Tuning a nanobody against a MarR family regulator

The target is a DNA-binding MarR family transcriptional regulator from Eubacteriales, possibly just one domain of it. Its site spans strand residues, flanking helices and nearby loops.

Target sequence: MTVAQFGVLEILYHKGDLRICDIIERTLSTGGNMTVVIDNLEKEGLVGRYSDPNDRRASLISITEKGKKLVEEIFPKHVENISEIFDVLSSEEKQSLIKLLKKVSGVEI

Starting nanobody: QVQLQESGGGLVQAGGSLRLSCAASGSIAGAIELTWYRQAPGKQREWVATMDRDGTLYYASSVEGRFTLSRDNAKNTVYLQMNSLKPEDTAVYYCNLLDPKGRYWGQGTQVTVSS

Co-folded model of the target and the binder:
């Protein structure tokens, strides 16, 4: 599972069903490959898509119960404790990781 | 639009059994997920059991070994067999269908387990 795939699952886990455009807004993704990321998650049975009741030409993306179990296995103490997951890194390692992630995402430091 | 209708709830003594049914007005063969949830008064809705599109069954740890999920595609019906019921199982039970055409909920059926 890629970082992008996990980011999509985590957002759906916390926010509920979303359109692809809403997922793009809530991630640092530019949206170029988000359709591929979501298609791969659907093939793995980690998300499903269904017709938006307010616009039948649009789809909502929903995390499945299989997908929720996977998020919970990776963050066993609650997803809001993401900072605890990075506690294995020193302060210097965290700062380096943040710089690298900002560089990759195109966010200026 | 698919409509879901739960039935089979009621009052039962602890240690007893109930079988819940969730009848769909359309085919369930293409379902992404078929799920039961429950909600006790004043508590958040709790996941109980799911059948995924491959037919794999998942249960909450609080019900595993006591509850059995099944379906009958010919009748477009999902079943939850609940054995060895405890007062803690008292709740309104809701059926959920996730299908490519939509996500659908039933109205709920009350299960009350007396001590």
């Amino acid at each position: 599972m890629t970082v992008a795939q996990f980011g999509v699952l985590e957002i759906l886990y916390h926010k509920g069903d979303l359109r692809i455009c809403d997922i793009i807004e809530r991630t640092l993704s530019t949206g170029g490959n988000m359709t591929v990321v979501i298609d791969n998650l659907e093939k793995e049975g980690l998300v499903g898509r269904y017709s938006d009741p307010n616009d039948r030409r649009a789809s909502l993306i929903s995390i499945t119960e299989k997908g929720k179990k996977l998020v919970e296995e990776i963050f066993p103490k609650h997803v809001e404790n993401i900072s605890e997951i990075f506690d294995v890194l020193s302060s210097e390692e965290k700062q380096s990781l943040i710089k690298l992630l900002k560089k990759v995402s195109g966010v200026e430091i | 639009q698919v409509q879901l209708q739960e039935s089979g709830g009621g009052l039962v003594q602890a240690g007893g059994s109930l079988r819940l049914s969730c009848a769909a007005s359309g085919s369930i063969a293409g379902a992404i997920e078929l799920t039961w949830y429950r909600q006790a008064p004043g508590k958040q809705r709790e996941w109980v059991a799911t059948m995924d599109r491959d037919g794999t069954l998942y249960y909450a740890s609080s019900v595993e070994g006591r509850f059995t999920l099944s379906r009958d595609n010919a009748k477009n019906t999902v079943y939850l067999q609940m054995n060895s019921l405890k007062p803690e199982d008292t709740a309104v039970y809701y059926c959920n269908l996730l299908d490519p055409k939509g996500r659908y909920w039933g109205q709920g059926t009350q299960v009350t387990v007396s001590s």

Numbering runs sequentially along each chain, with no antibody scheme. All structures and binding changes here are computational predictions, not experimental observations.

At the start, the binder's CDR3 lies along the target's Y50 and S51 and reaches D17 and S62. Its CDR1, CDR2 and framework meet the target's G48, T64, E65 and K69. Each step makes replacements in the running best, initially this starting design.

1. Following G to R at position 102, the complex is predicted to be much less stable. The binder's G102 only grazes the target's Y50 and S51, and the variant has no reliable pose. Glycine may supply a backbone shape or a clearance that arginine cannot. The starting design stays.

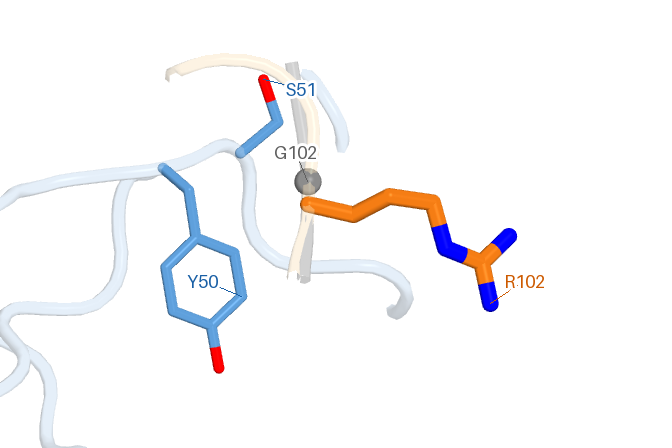
G to R at binder position 102 beside target Y50 and S51, with the old side chain gray, the new one orange and target residues blue. Throughout, dashed lines are the polar contacts of just the one model drawn; the text counts only contacts that most of the models share.

2. In the variant with E to N at position 33, predicted binding is far weaker than in the running best. The binder's E33 rests against the target's T64 and E65 and hydrogen-bonds to the E65 backbone. Shorter, neutral asparagine may be unable to do the same, though the variant's placement is too uncertain to tell. E33 stays.

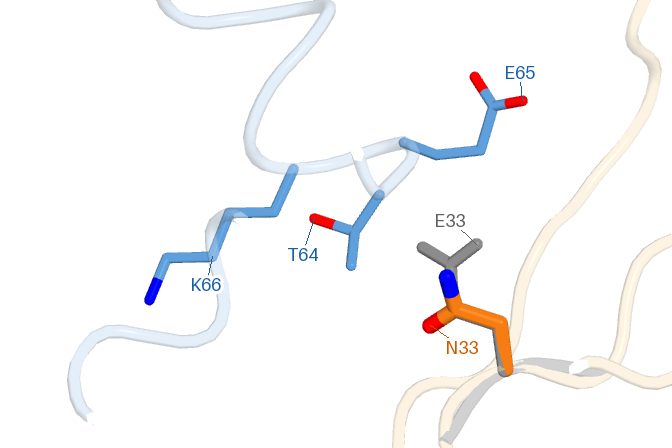
E to N at position 33, overlaid on the earlier pose, with target T64, E65 and K66.

3. Introduced together, G to D at position 30, D to S at position 54 and D to T at position 99 are roughly neutral for predicted binding. Positions 30 and 54 make no lasting target contact before or after. Position 99 goes from brushing the target's Y50 to brushing R49 as well, and the binder's Y58 leaves the target's K69. The running best is unchanged.

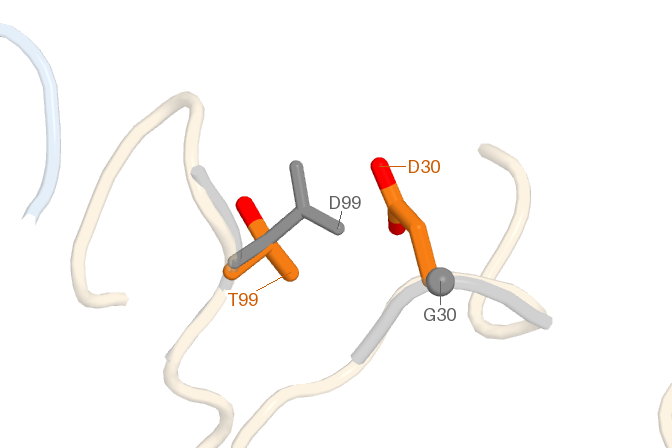
D to T at position 99 and G to D at position 30, with no target residue near enough to draw.

4. The change is P to I at position 100, K to Q at position 101 and G to T at position 102, and the predicted hold is much looser. The binder's P100 makes a backbone-to-backbone hydrogen bond with the target's S51, while its two neighbors hardly touch the target. The variant cannot be placed with confidence. The loop may lose its shape, but no single replacement can be blamed, and none is kept.

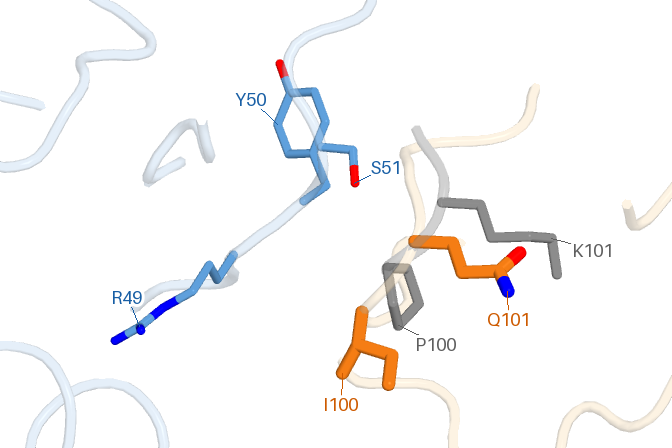
P to I at position 100 and K to Q at position 101, with target R49, Y50 and S51.

5. Grafting Y to T at position 58 and L to K at position 98 onto the running best greatly loosens its predicted grip. The binder's Y58 leans on the target's K69, and L98 on the target's Y50. No dependable pose emerges. Removing a ring at one spot and adding a charge at the other could each spoil the packing. Both are dropped.

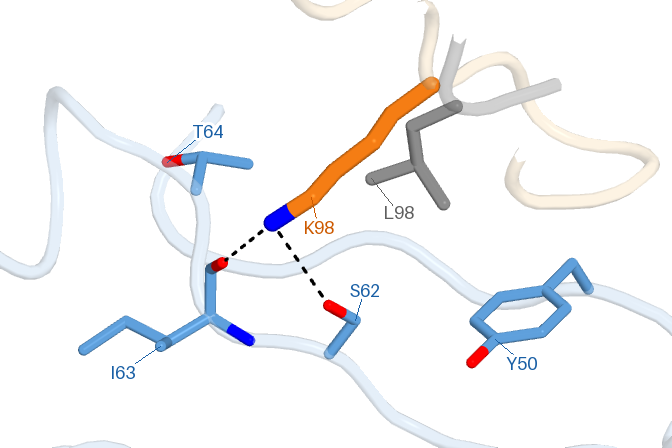
L to K at position 98, with target Y50, S62, I63 and T64.

6. Here's what P to E at position 100 does: it lowers predicted affinity. The backbone bond to the target's S51 survives, and the binder's Y37 gains packing on the target's E65. However, the binder's Y58 and R103 stop packing on the target's K69 and Y50, respectively. Proline's rigid ring probably helps position the loop, so it stays.

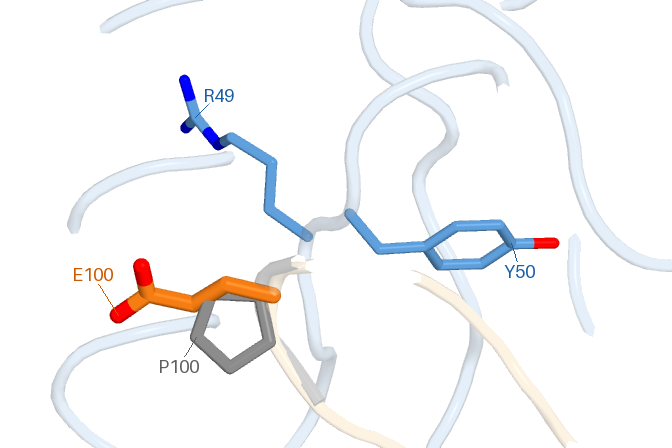
P to E at position 100, with target R49 and Y50.

7. Following R to N at position 53 and R to K at position 103, the modelled complex is more stable. Position 53 has no persistent contact either way. Like the arginine, the binder's K103 forms a salt bridge with the target's D17, lies against Y50 and hydrogen-bonds to S62. The binder's Y37 adds packing on the target's E65. Such similar contacts hardly explain the gain or say which replacement earns it. This becomes the running best.

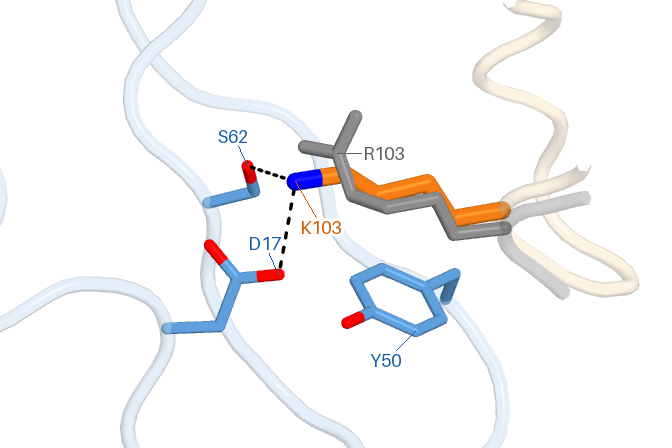
R to K at position 103, with target D17, Y50 and S62.

8. With Y to D at position 58 and L to V at position 98, computed binding is far weaker than in the running best. The binder's D58 trades ring packing for a salt bridge with the target's K69. Meanwhile V98 just skims the target's Y50, where leucine packs against both Y50 and S62. The new charge pair apparently cannot make up for the lost packing, and neither replacement is kept.

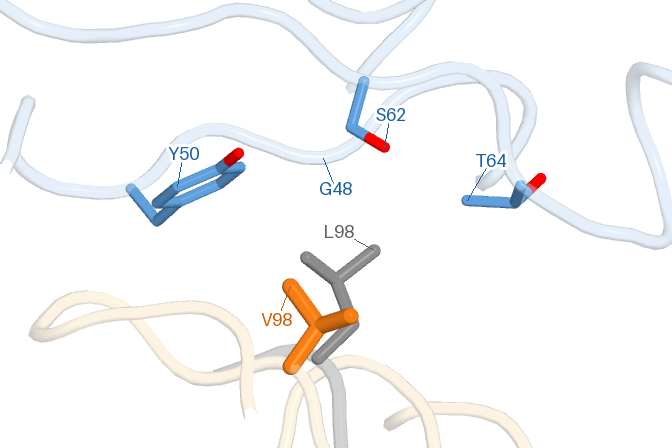
L to V at position 98, with target G48, Y50, S62 and T64.

9. Introduced alone, L to R at position 98 is a large setback for predicted binding. Leucine covers the target's Y50 and S62, whereas the arginine variant finds no trustworthy pose. Along with the lysine in step 5, this suggests that a long, positive side chain suits this patch poorly. Leucine stays.

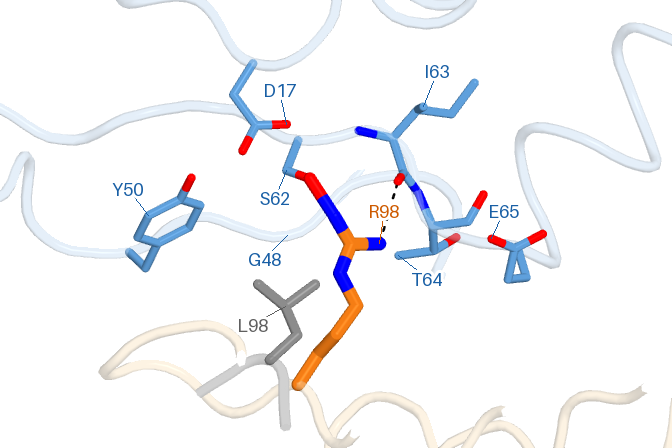
L to R at position 98, with target D17, G48, Y50 and S62 through E65.

10. The change is L to V at position 98, D to Y at position 99 and K to R at position 103, and the expected hold is much looser. The binder's L98 and K103 both lie on the target's Y50, which D99 only brushes. With no reliable pose the causes cannot be separated, although valine also features in step 8. All three are discarded.

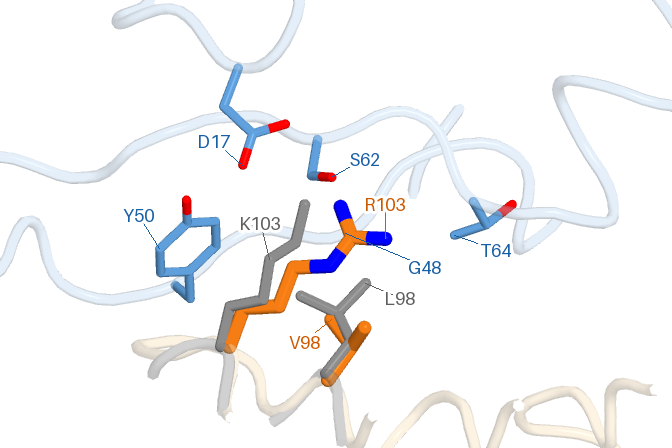
K to R at position 103 and L to V at position 98, overlaid on the earlier pose, with target D17, G48, Y50, S62 and T64.

11. Grafting G to D at position 30, D to S at position 54 and L to F at position 98 onto the running best improves its predicted grip. The binder's F98 keeps the packing on the target's Y50 and S62 and extends it to G48. The binder's D52 gains a salt bridge with the target's K66, and Y58 packs on that lysine too. Positions 30 and 54 still lack steady contacts, so the ring is the likeliest contributor, though it is not isolated here. All three carry forward.

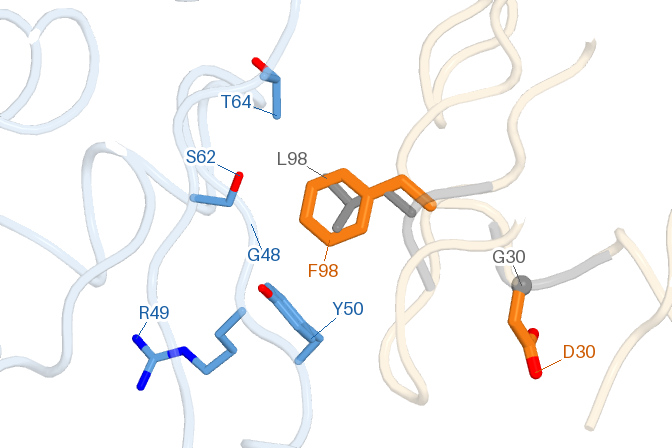
L to F at position 98 and G to D at position 30, with target G48, R49, Y50, S62 and T64.

12. Here's what K to R at position 101 with G to S at position 102 does: it sharply lowers predicted affinity. Both positions remain at the fringe of the target's Y50. Elsewhere, the binder's I32 loses the target's G48, and D52 loses its salt bridge to K66. A change in loop shape may shift the whole binder. Neither replacement is kept.

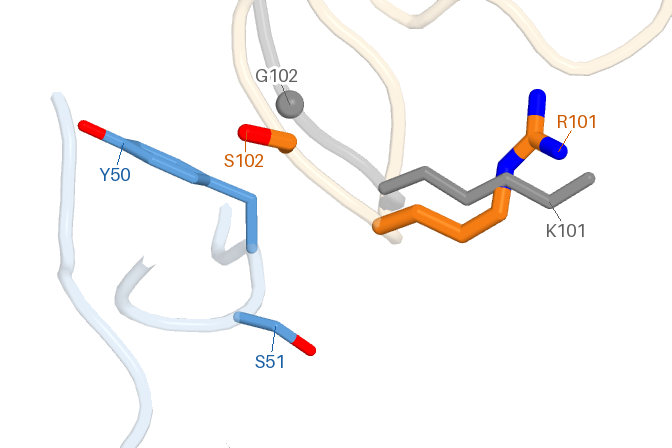
K to R at position 101 and G to S at position 102, with target Y50 and S51.

13. Following K to R at position 103, the complex is predicted to be much less stable. Arginine still hydrogen-bonds to the target's S62 and adds a bond to the I63 backbone, while the binder's F98 picks up T64. But the salt bridge with the target's D17 and the packing on Y50 are gone. Arginine makes both in the starting design, so the preference may depend on its surroundings, perhaps the bulkier F98. Lysine stays.

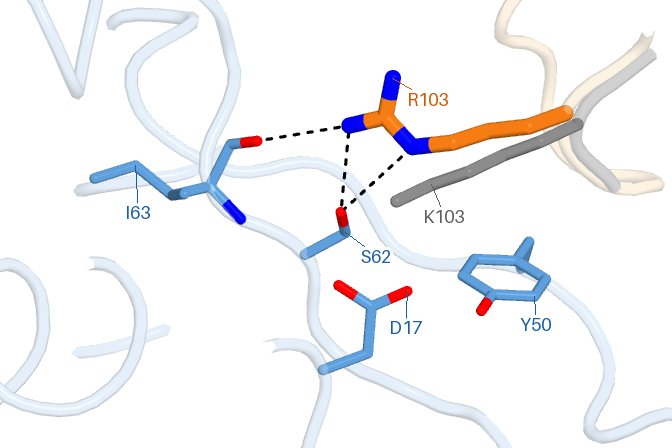
K to R at position 103, with target D17, Y50, S62 and I63.

14. With E to N at position 33, P to Y at position 100 and K to L at position 101, modelled binding is far weaker than in the running best. The binder's E33 by now bonds to the backbone of both E65 and K66 on the target, and P100 to that of S51. The variant has no credible pose. Step 2 suggests the asparagine alone could account for that, and the set is dropped.

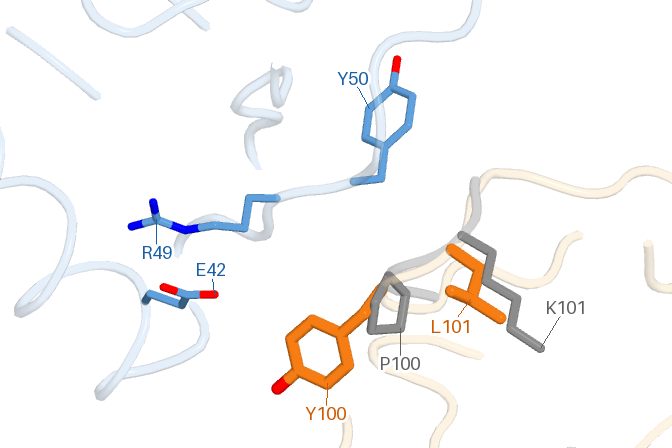
P to Y at position 100 and K to L at position 101, overlaid on the earlier pose, with target E42, R49 and Y50.

15. Introduced into this binder, F to Y at position 98 is a large setback for predicted binding. Tyrosine keeps the ring's packing and adds hydrogen bonds to the backbone of the target's G48 and S62, while the binder's I32 loses G48. Burying the hydroxyl may cost more than those bonds repay, or nudge the binder out of place. Phenylalanine stays.

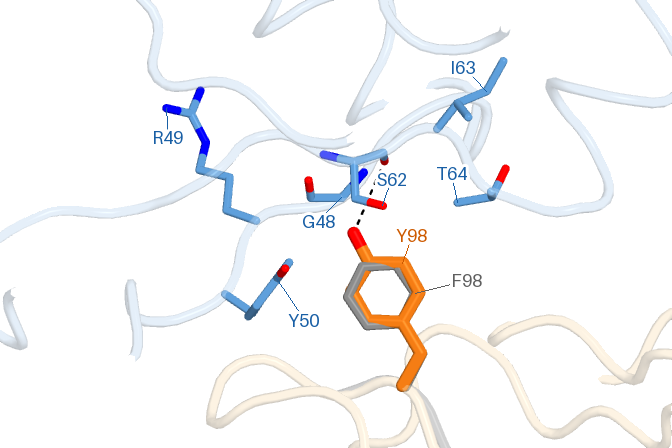
F to Y at position 98, with target G48 through Y50 and S62 through T64.

16. The change is I to Y at position 32 and K to P at position 103, and the predicted hold is much looser. The binder's Y32 keeps the target's G48, adds packing and a hydrogen bond with E42, and bonds to the R49 backbone. F98 also reaches the target's T64. But P103 retains only the packing on Y50, giving up the target's D17 and S62, and the binder's P100 loses its bond to S51. The CDR3 losses probably outweigh the gains, leaving tyrosine's own effect unknown. Neither is kept.

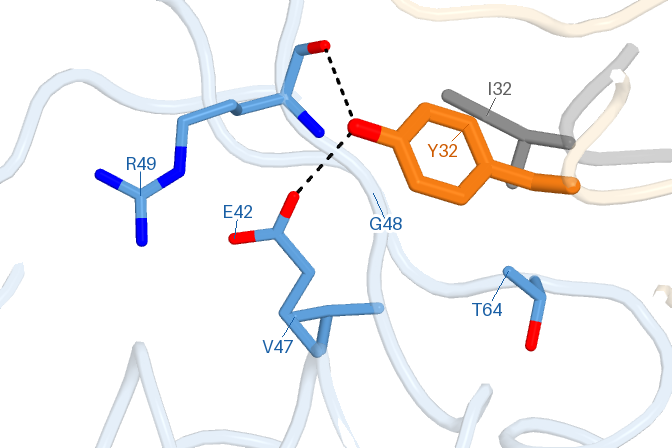
I to Y at position 32, with target E42, V47, G48, R49 and T64.

17. Grafting E to K at position 33 and G to M at position 102 onto the running best greatly loosens its expected grip. Lysine cannot accept hydrogen bonds from the backbone of the target's E65 and K66 as glutamate can, and methionine adds bulk near the target's Y50. Either could matter, and the pose is too uncertain to decide. Both are dropped.

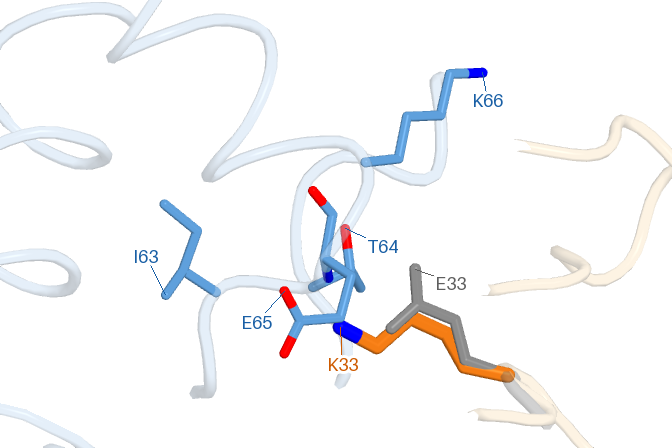
E to K at position 33, overlaid on the earlier pose, with target I63 through K66.

18. Here's what F to L at position 98 does: it lowers predicted affinity. Leucine keeps the target's Y50 but not G48 or S62, and the binder's D52 loses its salt bridge to the target's K66. This single reversal supports crediting phenylalanine in step 11, probably because its flat ring covers more of the strand surface. F98 stays.

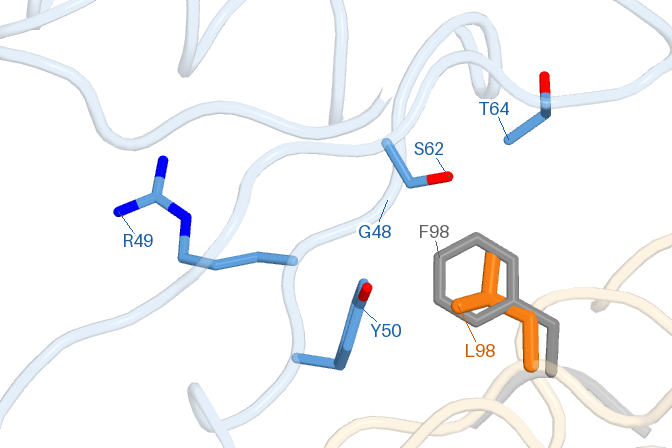
F to L at position 98, with target G48, R49, Y50, S62 and T64.

19. Following T to F at position 50, the modelled complex is more stable. The binder's threonine packs only on the target's E65, while phenylalanine spans E65 and K66, plausibly lying along their nonpolar stems. The binder's D52 gains packing on the target's K66, and F98 on T64. This replacement is kept.

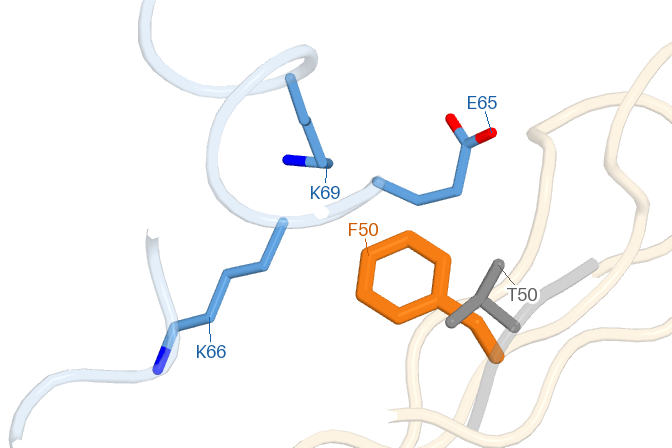
T to F at binder position 50, with target E65, K66 and K69.

The step 19 design is the overall best, with a confidently modelled interface and far better predicted binding than the start. It carries D30, F50, N53, S54, F98 and K103.

Final nanobody: QVQLQESGGGLVQAGGSLRLSCAASGSIADAIELTWYRQAPGKQREWVAFMDNSGTLYYASSVEGRFTLSRDNAKNTVYLQMNSLKPEDTAVYYCNLFDPKGKYWGQGTQVTVSS

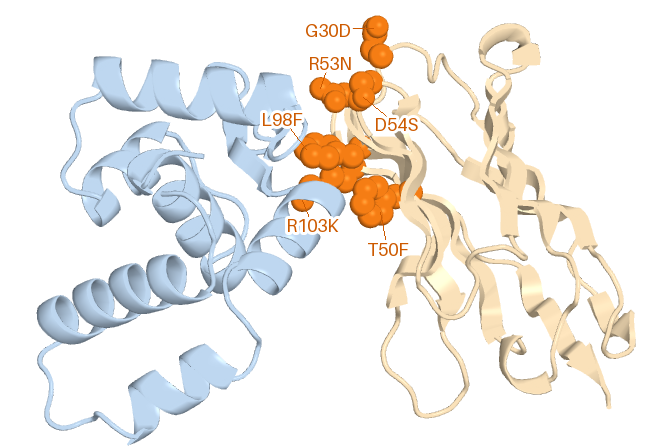
The whole final complex, with the target pale blue, the binder pale orange and side chains that differ from the start as orange spheres.

So what does this target want? Against its G48, Y50, S62 and T64, the predictions favor a nonpolar ring at binder position 98, with phenylalanine ahead of leucine. Beside it, they favor K103, which links the target's D17, Y50 and S62, and P100, whose backbone pairs with the target's S51. Every variant that replaces the binder's G102 fares much worse, although only arginine is tried there alone.

At the target's E65 and K66, the predictions favor E33 as a hydrogen-bond acceptor for the backbone and F50 for packing. The binder's Y37, W47, D52 and Y58 support this patch, with D52 supplying the opposite charge to K66. In the final model, the binder's I32 covers the target's G48 and N53 bonds to the E42 backbone, while positions 30 and 54 show no steady role.

The predictions argue against small, positively charged or hydroxyl-bearing side chains at binder position 98, against losing E33 or P100, and against arginine at 103 once F98 is present. They also warn against judging a replacement by its new hydrogen bonds or salt bridges, since several variants gain these while losing contacts elsewhere and are expected to bind much more weakly.